# Shaping a minibinder against an MPN domain-containing protein

The target is an MPN domain-containing protein from Rhodobacterales, possibly a single domain of it: MDRPDLHFTSEAGATVTVTAKAFATMAEFAGKRSQRETGGILIGHYSDDLTSARIETASDEPPDSRAGRTWFVRGQVGLAGILEQAWREGRYYLGEWHSHPGASPAPSGQDLSAIAKMARHPTFMCHRPILVIIGGNFPQRPLVSATLAGKTGLTTRLSSALYCDKDERLLR

The starting binder has 68 residues: MSEDFKVFKRKLKFYLANFSYRAEKGITPEEFEEIAEKIFFELFEKYGSFPKMEKEFREKLLEVLKKL

Backbone model:
């Protein structure tokens, strides 16, 4: 794979990196389901100062998930085991991903509302979940967005920090 | 409070994310934090430094939470 890591930045200078491996995994899963949305959870590491995140793994969709062409509701089956293994490896739940087959990776109002609602839920304990959406045509010409959510319900679309891929559509 | 504990408290917000499904099964974030802090102090007595105890902390926290 010659595809580089994808780098996104908040206004405060914090970064989110989607590794080439995690990106390829999302593209593979989305390519298997080109007629509907699919998705899962994101796993990786935080920097020591907790200002930056590196997304290293994207899960496949749980079997109890539901989806249509333009919507996705993530199930929970199997996630406890995945998160237990991540914990043993010193890795953390970082957020959510899903696909927009043949469409822009821009989050819809419903996507933003869903991640904001999840972030505000009293038993959901992730401080700042990341939403990654993979759009476009899988796996050859995918497009990617990243958005941060917080406990206040505020969402912030992240900007590309570096342009490391000669196919500039990946950074739009 | 030691600098190690301050660092631990900052990281605790991010540790909780892996255990969100257990909060839905009846453990609250407050109960999680109490369990994690108890383990921190027990191990800090032994090691004197969070970096030195972190591997054992991760194993023990998981063991305690799986029994709930």
């Amino acid at each position: 794979m010659d595809r580089p890591d994808l780098h996104f930045t908040s206004e405060a200078g914090a970064t989110v990196t989607v590794t080439a491996k995690a990106f390829a995994t999302m593209a593979e899963f989305a390519g298997k389901r080109s007629q509907r949305e699919t998705g899962g959870i994101l796993i990786g590491h935080y920097s020591d100062d907790l200002t930056s995140a590196r997304i290293e793994t994207a899960s496949d969709e749980p079997p109890d998930s539901r989806a249509g062409r333009t919507w996705f509701v993530r199930g929970q089956v199997g996630l406890a085991g995945i998160l237990e293994q991540a914990w043993r490896e010193g890795r953390y739940y970082l957020g959510e991903w899903h696909s927009h087959p043949g469409a822009s990776p821009a989050p819809s109002g419903q996507d933003l509302s869903a991640i904001a609602k999840m972030a505000r839920h009293p038993t959901f304990m992730c401080h700042r979940p990341i939403l990654v959406i993979i759009g476009g045509n899988f796996p050859q010409r995918p497009l990617v967005s990243a958005t941060l959510a917080g406990k206040t319900g505020l969402t912030t679309r992240l900007s590309s920090a570096l342009y490391c891929d000669k196919d500039e559509r990946l950074l739009r | 409070m030691s600098e190690d504990f301050k660092v631990f408290k900052r990281k605790l917000k991010f540790y909780l994310a892996n255990f969100s499904y257990r909060a839905e099964k009846g453990i609250t974030p407050e109960e999680f934090e109490e369990i994690a802090e108890k383990i921190f102090f027990e191990l800090f007595e032994k090691y004197g430094s969070f970096p030195k105890m972190e591997k054992e902390f991760r194993e023990k926290l998981l063991e305690v939470l799986k029994k709930l």

The target's site includes a helix bearing Leu83, Glu84 and Trp87, a neighboring stretch with Tyr92 and Tyr93, and loops spanning His45 to Leu50 and Pro122 to His127. All structures and binding outcomes here are computed predictions, with nothing measured in an experiment.

Each candidate is made from the running best and compared with it. Changes always refer to the binder.

## Helix 1, the following loop and helix 3

Q: What does F5Y do, early in the binder's helix 1?

A: It is predicted to be harmless, with no gain, so the starting design remains the running best. Neither phenylalanine nor tyrosine makes steady contact with the target here, which probably leaves the added hydroxyl little to do.

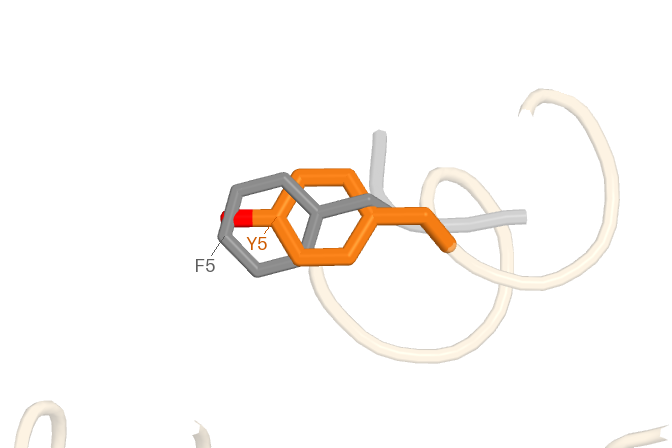
F5Y is shown with the old side chain gray and the new one orange; target residues, blue in close-ups, are too distant to appear. The close-ups each come from a single predicted structure, whose polar contacts are dashed; a bond that most other predictions lack is treated as absent in the text.

Q: How does L16M+A17E+L62G, across helices 1 and 3, fare?

A: This candidate is predicted to be very harmful and is dropped. Originally, binder Leu16 rests on target Met125, binder Ala17 on target Tyr93 and Cys126, and binder Leu62 on target Glu84, Trp87 and Arg88. Afterward the binder cannot be placed reliably. Glutamate may crowd the alanine's space, and glycine may loosen helix 3, but no single change can be blamed.

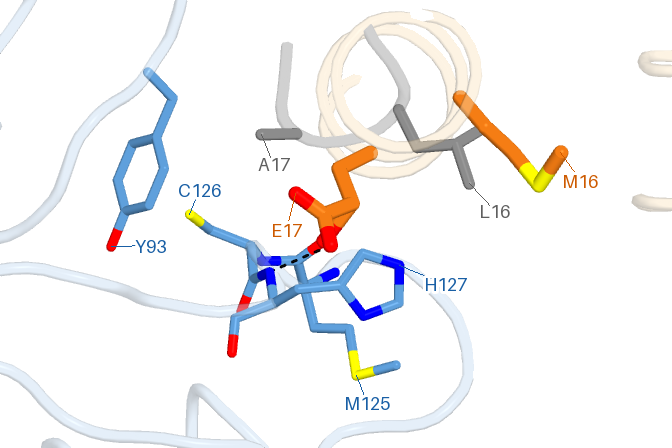
A17E and L16M appear with target Tyr93, Met125, Cys126 and His127.

Q: What follows from Y21F, in the loop after helix 1?

A: The change is predicted to be helpful and enters the running best. Binder Tyr21 lay against target Ala80, whereas Phe21 meets target Arg74, Gln76, Leu79, Leu83 and Phe124. Without a hydroxyl to satisfy, the ring can probably settle more easily among nonpolar side chains.

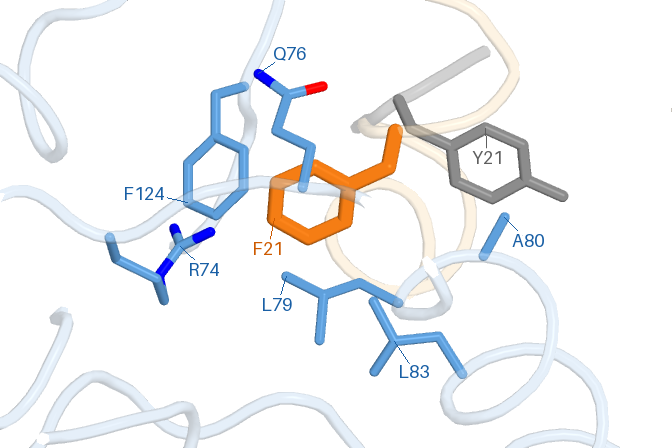
Y21F is shown among target Arg74, Gln76, Leu79, Ala80, Leu83 and Phe124.

## Around target Trp87 and Met125

Q: What happens with R58L in helix 3?

A: The predicted effect is very harmful, so binder Arg58 stays. The arginine lies against target Trp87 and Gly90 and hydrogen-bonds to target Tyr92 and the Trp87 backbone. With leucine, no dependable binding arrangement emerges, plausibly because its short, nonpolar side chain cannot supply those bonds.

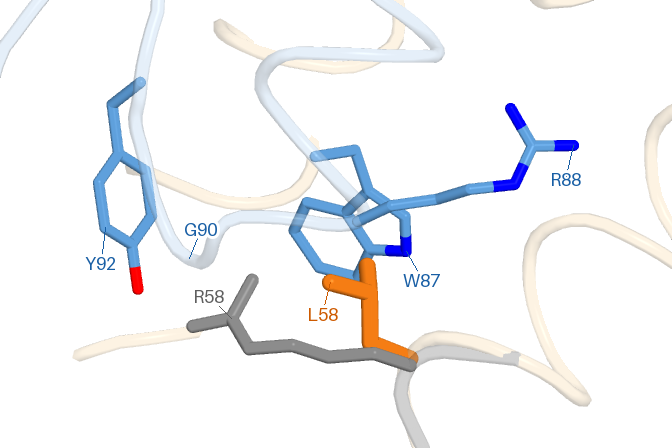
R58L is overlaid on the earlier design's pose, beside target Trp87, Arg88, Gly90 and Tyr92.

Q: How does N18Q, which lengthens an amide side chain in helix 1, compare?

A: It is predicted to be harmful and is not kept. Binder Asn18 hydrogen-bonds to the backbone of target Leu83, Arg91 and Tyr93. Glutamine still touches target Trp87 and Tyr92 but loses those bonds, suggesting that an extra methylene puts the amide out of position.

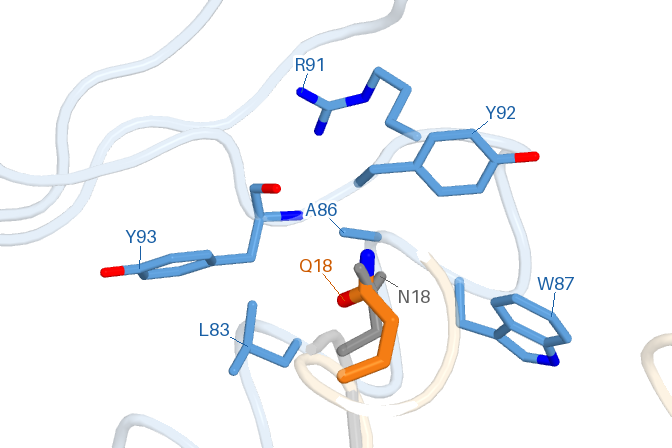
N18Q is drawn with target Leu83, Trp87, Arg91, Tyr92 and Tyr93.

Q: What about L16K+I27Y, in helix 1 and the following loop?

A: The pair comes out as harmless in the prediction, leaving the running best unchanged. Binder Lys16 leans on target Met125 as leucine did, presumably through its hydrocarbon stem. Binder position 27 goes from grazing target Thr123 to grazing Met125.

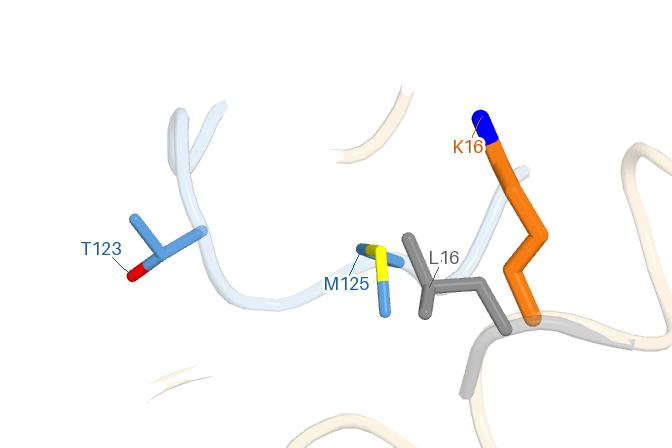
L16K appears beside target Thr123 and Met125.

Q: What does R58V+E59D do in helix 3?

A: Predicted to be very harmful, it is discarded. Binder Glu59 only brushed target Arg88, while binder Arg58 bonded to target Trp87 and Tyr92. The candidate's placement on the target is uncertain. Given R58L, losing the arginine is the likelier cause, although E59D may contribute.

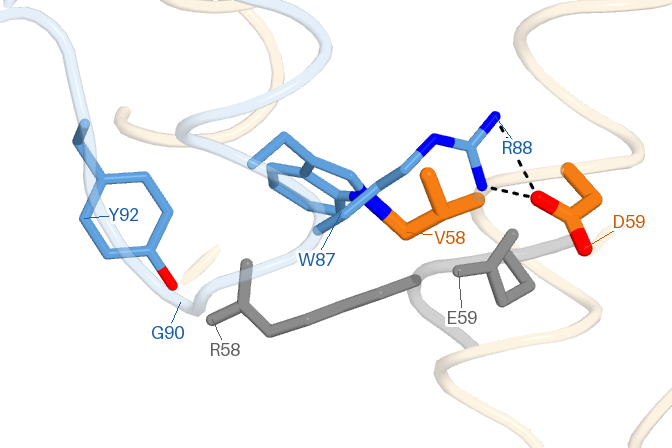
R58V and E59D are shown with target Trp87, Arg88, Gly90 and Tyr92.

## The target's Tyr46 loop and Glu84 helix

Q: How does F14Q+L16R, both in helix 1, turn out?

A: Together the changes are predicted to be helpful, and both carry forward. Binder Phe14 touched target Tyr46, Leu50, Tyr92 and His127; Gln14 touches target His45, Tyr46 and Tyr92 and hydrogen-bonds to the Tyr46 backbone. Binder Arg16 keeps leucine's contact with target Met125 and adds a bond to its backbone, which binder Ser20 now also reaches. Pairing with exposed loop backbone may explain the gain, though neither change is tested alone.

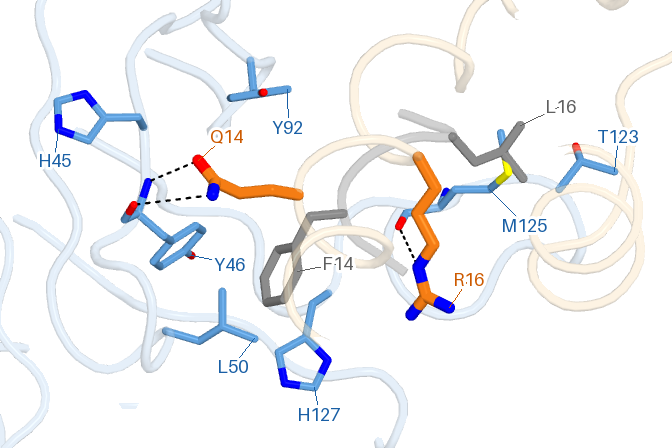
F14Q and L16R appear with target His45, Tyr46, Leu50, Tyr92, Met125 and His127.

Q: What comes of S20K+L61M+L62F, in the loop after helix 1 and in helix 3?

A: A very harmful effect is predicted, and the running best stands. Binder Ser20 touched target Phe124 and bonded to the Met125 backbone, whereas lysine only skims target Thr123 and Phe124. Binder Met61 keeps leucine's contact with target Trp87, but binder Phe62 trades that tryptophan for target Arg88. Binder Gln14 also loses its backbone bond, so the combination may disturb the fit more widely.

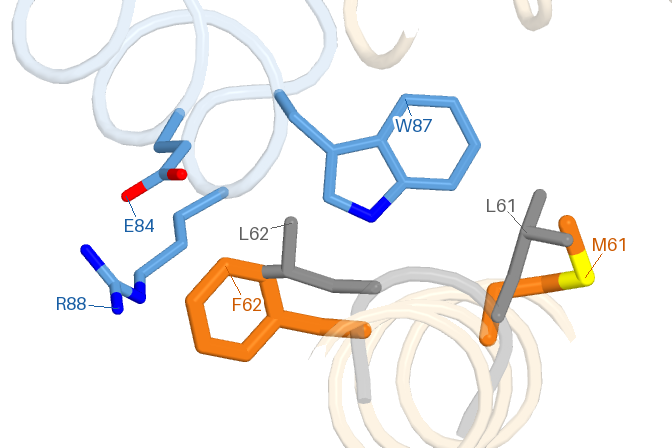
L62F and L61M are drawn with target Glu84, Trp87 and Arg88.

## Around target Leu50 and the Pro122 to His127 loop

Q: What is the effect of K13I in helix 1?

A: Isoleucine is predicted to be helpful and joins the running best. Both side chains touch target Leu50 and His127, so the contacts alone do not explain the gain. An uncharged, branched side chain may suit that leucine better.

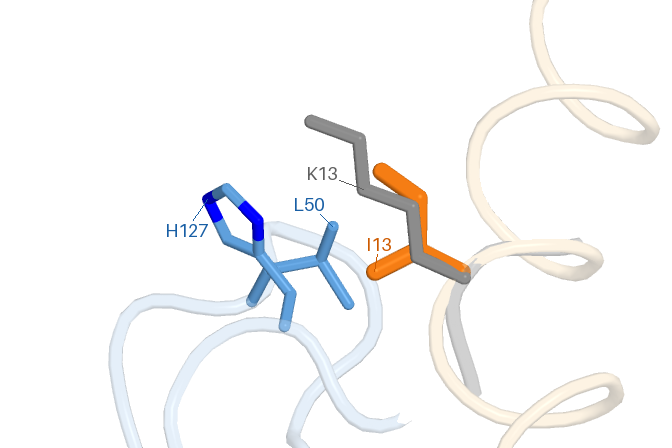
K13I is shown with target Leu50 and His127.

Q: How does R10K+I27L+P29I, running from helix 1 into helix 2, fare?

A: The set is predicted to be helpful and becomes the running best. Binder Lys10 retains arginine's contact with target Leu50 and adds Asp49, whose charge complements its own. Binder Ile27 rested on target Met125, while Leu27 only grazes that loop. Binder Ile29 meets the methionine as proline did and may steady helix 2. The credit cannot be divided among them.

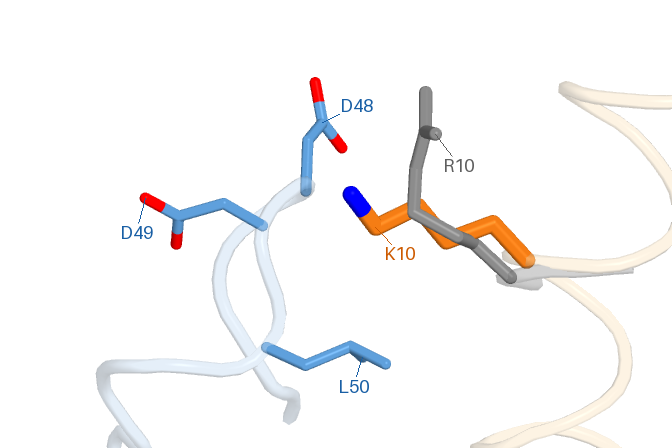
R10K appears beside target Asp48, Asp49 and Leu50.

Q: What does F32A do in helix 2?

A: It is predicted to be very harmful, so binder Phe32 is retained. Alanine still touches target Met125, as phenylalanine did, so no lost partner accounts for the result. The large ring may cover the methionine more fully or support the binder's own core.

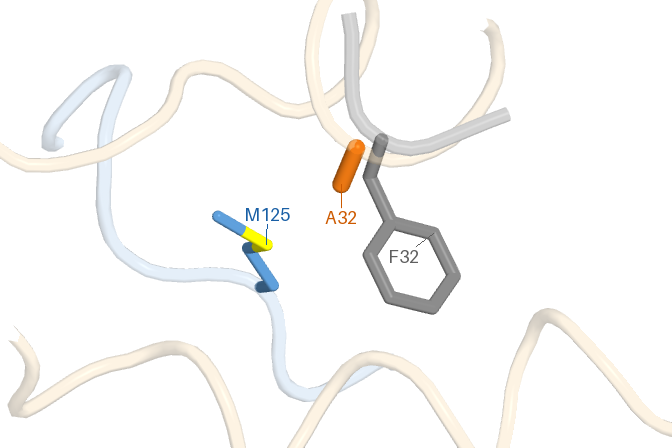
F32A is shown next to target Met125.

Q: What results from Q14Y+A17S+I29L, in helices 1 and 2?

A: The prediction marks this candidate as harmful, and it is set aside. Binder Tyr14 exchanges glutamine's bond to the target Tyr46 backbone for one to Asp48. Binder Ser17 keeps alanine's contacts and adds a bond to the target Tyr93 backbone. Binder Leu29 only brushes target Pro122 and Met125, and binder Lys10 loses target Asp49 and Leu50. These losses may outweigh the new bonds.

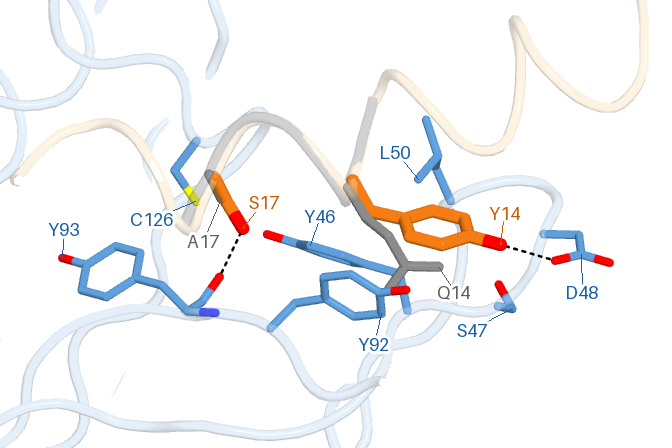
Q14Y and A17S appear with target Tyr46, Asp48, Leu50, Tyr92, Tyr93 and Cys126.

Q: How does K10E+L27Y, in helix 1 and the following loop, compare?

A: The pair is predicted to be harmful and goes no further. Binder Glu10 loses lysine's contact with target Asp49 and scarcely reaches Leu50, although binder Tyr27 sits more firmly on target Met125 than leucine did. Repulsion from the acidic target loop is a plausible cause, since tyrosine at binder position 27 appeared earlier in a harmless pair.

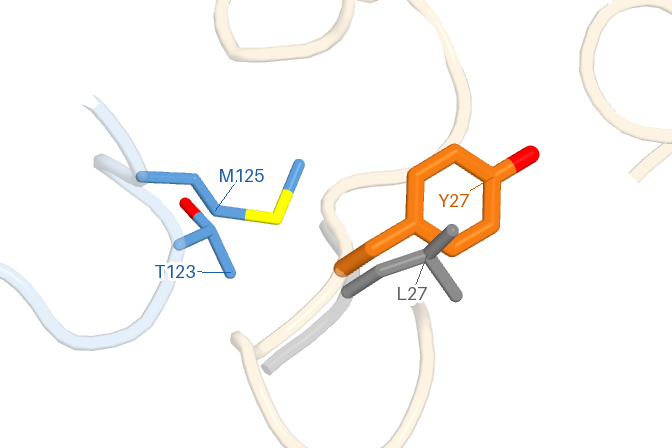
L27Y is drawn with target Thr123 and Met125.

Q: What happens with Q14L+S20I+F32A, spanning helix 1, the loop and helix 2?

A: This combination is predicted to be very harmful and is rejected. Binder Leu14 touches target Tyr46, Leu50 and Tyr92, and binder Ile20 touches target Phe124, but both lose their predecessors' bonds to target backbone. Binder Ala32 still meets target Met125. F32A alone was very harmful, so the cost of the other changes is unclear.

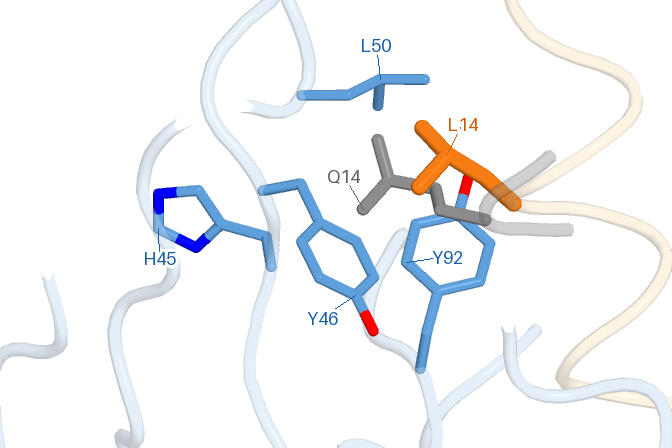
Q14L is shown with target His45, Tyr46, Leu50 and Tyr92.

Q: What does A17S+S20Q do, around the end of helix 1?

A: It is predicted to be harmless but no better, so the running best holds. Binder Ser17 again bonds to the target Tyr93 backbone. Binder Gln20 keeps serine's contacts, adds packing against target Tyr93 and Met125, and bonds to the Cys126 backbone. Meanwhile binder Phe21 loses target Phe124, which may offset those gains.

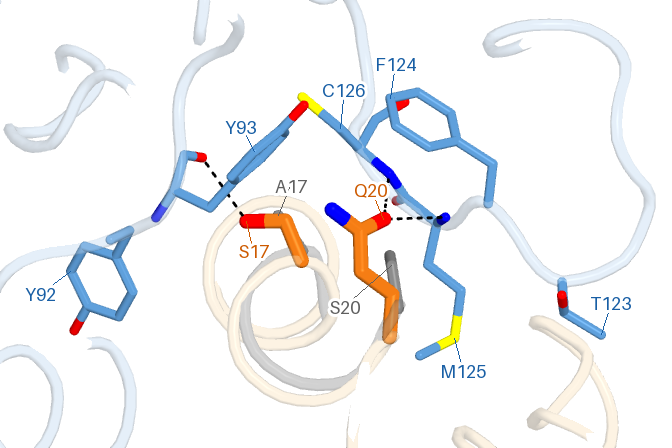
S20Q and A17S appear with target Tyr93, Phe124, Met125 and Cys126.

## The whole interface

The overall best design carries R10K+K13I+F14Q+L16R+Y21F+I27L+P29I. It is predicted to be far better than the start, and its interface is modelled with confidence.

Its sequence is: MSEDFKVFKKKLIQYRANFSFRAEKGLTIEEFEEIAEKIFFELFEKYGSFPKMEKEFREKLLEVLKKL

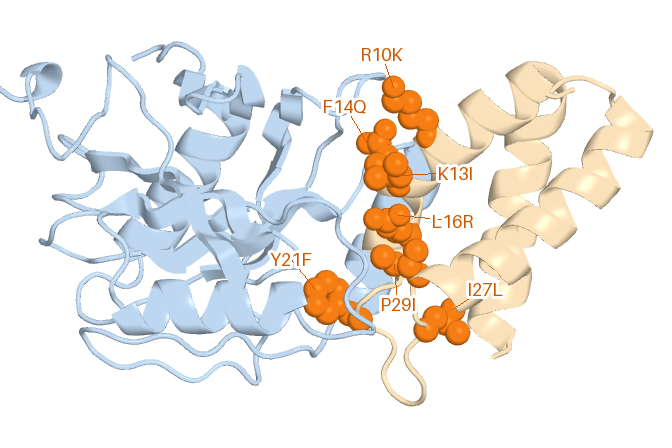
The final complex shows the target in pale blue and the binder in pale orange, with side chains that differ from the start as orange spheres.

The predictions favor polar side chains that reach the target's backbone. Binder Asn18 and Arg58 have the clearest support, while Gln14 and Arg16 are supported as a pair. At binder position 20, serine or glutamine can supply such a bond.

They also favor nonpolar packing around those bonds: binder Ile13 against target Leu50, binder Phe21 against target Leu83, Tyr93 and Phe124, and binder Phe32 against target Met125. Binder Tyr15, Phe19, Leu61 and Leu62 surround target Trp87, though none is tested alone. Combined changes suggest a positive residue at binder position 10 and a small one at 17.

In the binder, the predictions argue against lengthening Asn18, making Arg58 nonpolar or shrinking Phe32. Less certainly, they disfavor glutamate at 10 or 17, lysine at 20, and glycine or phenylalanine at 62.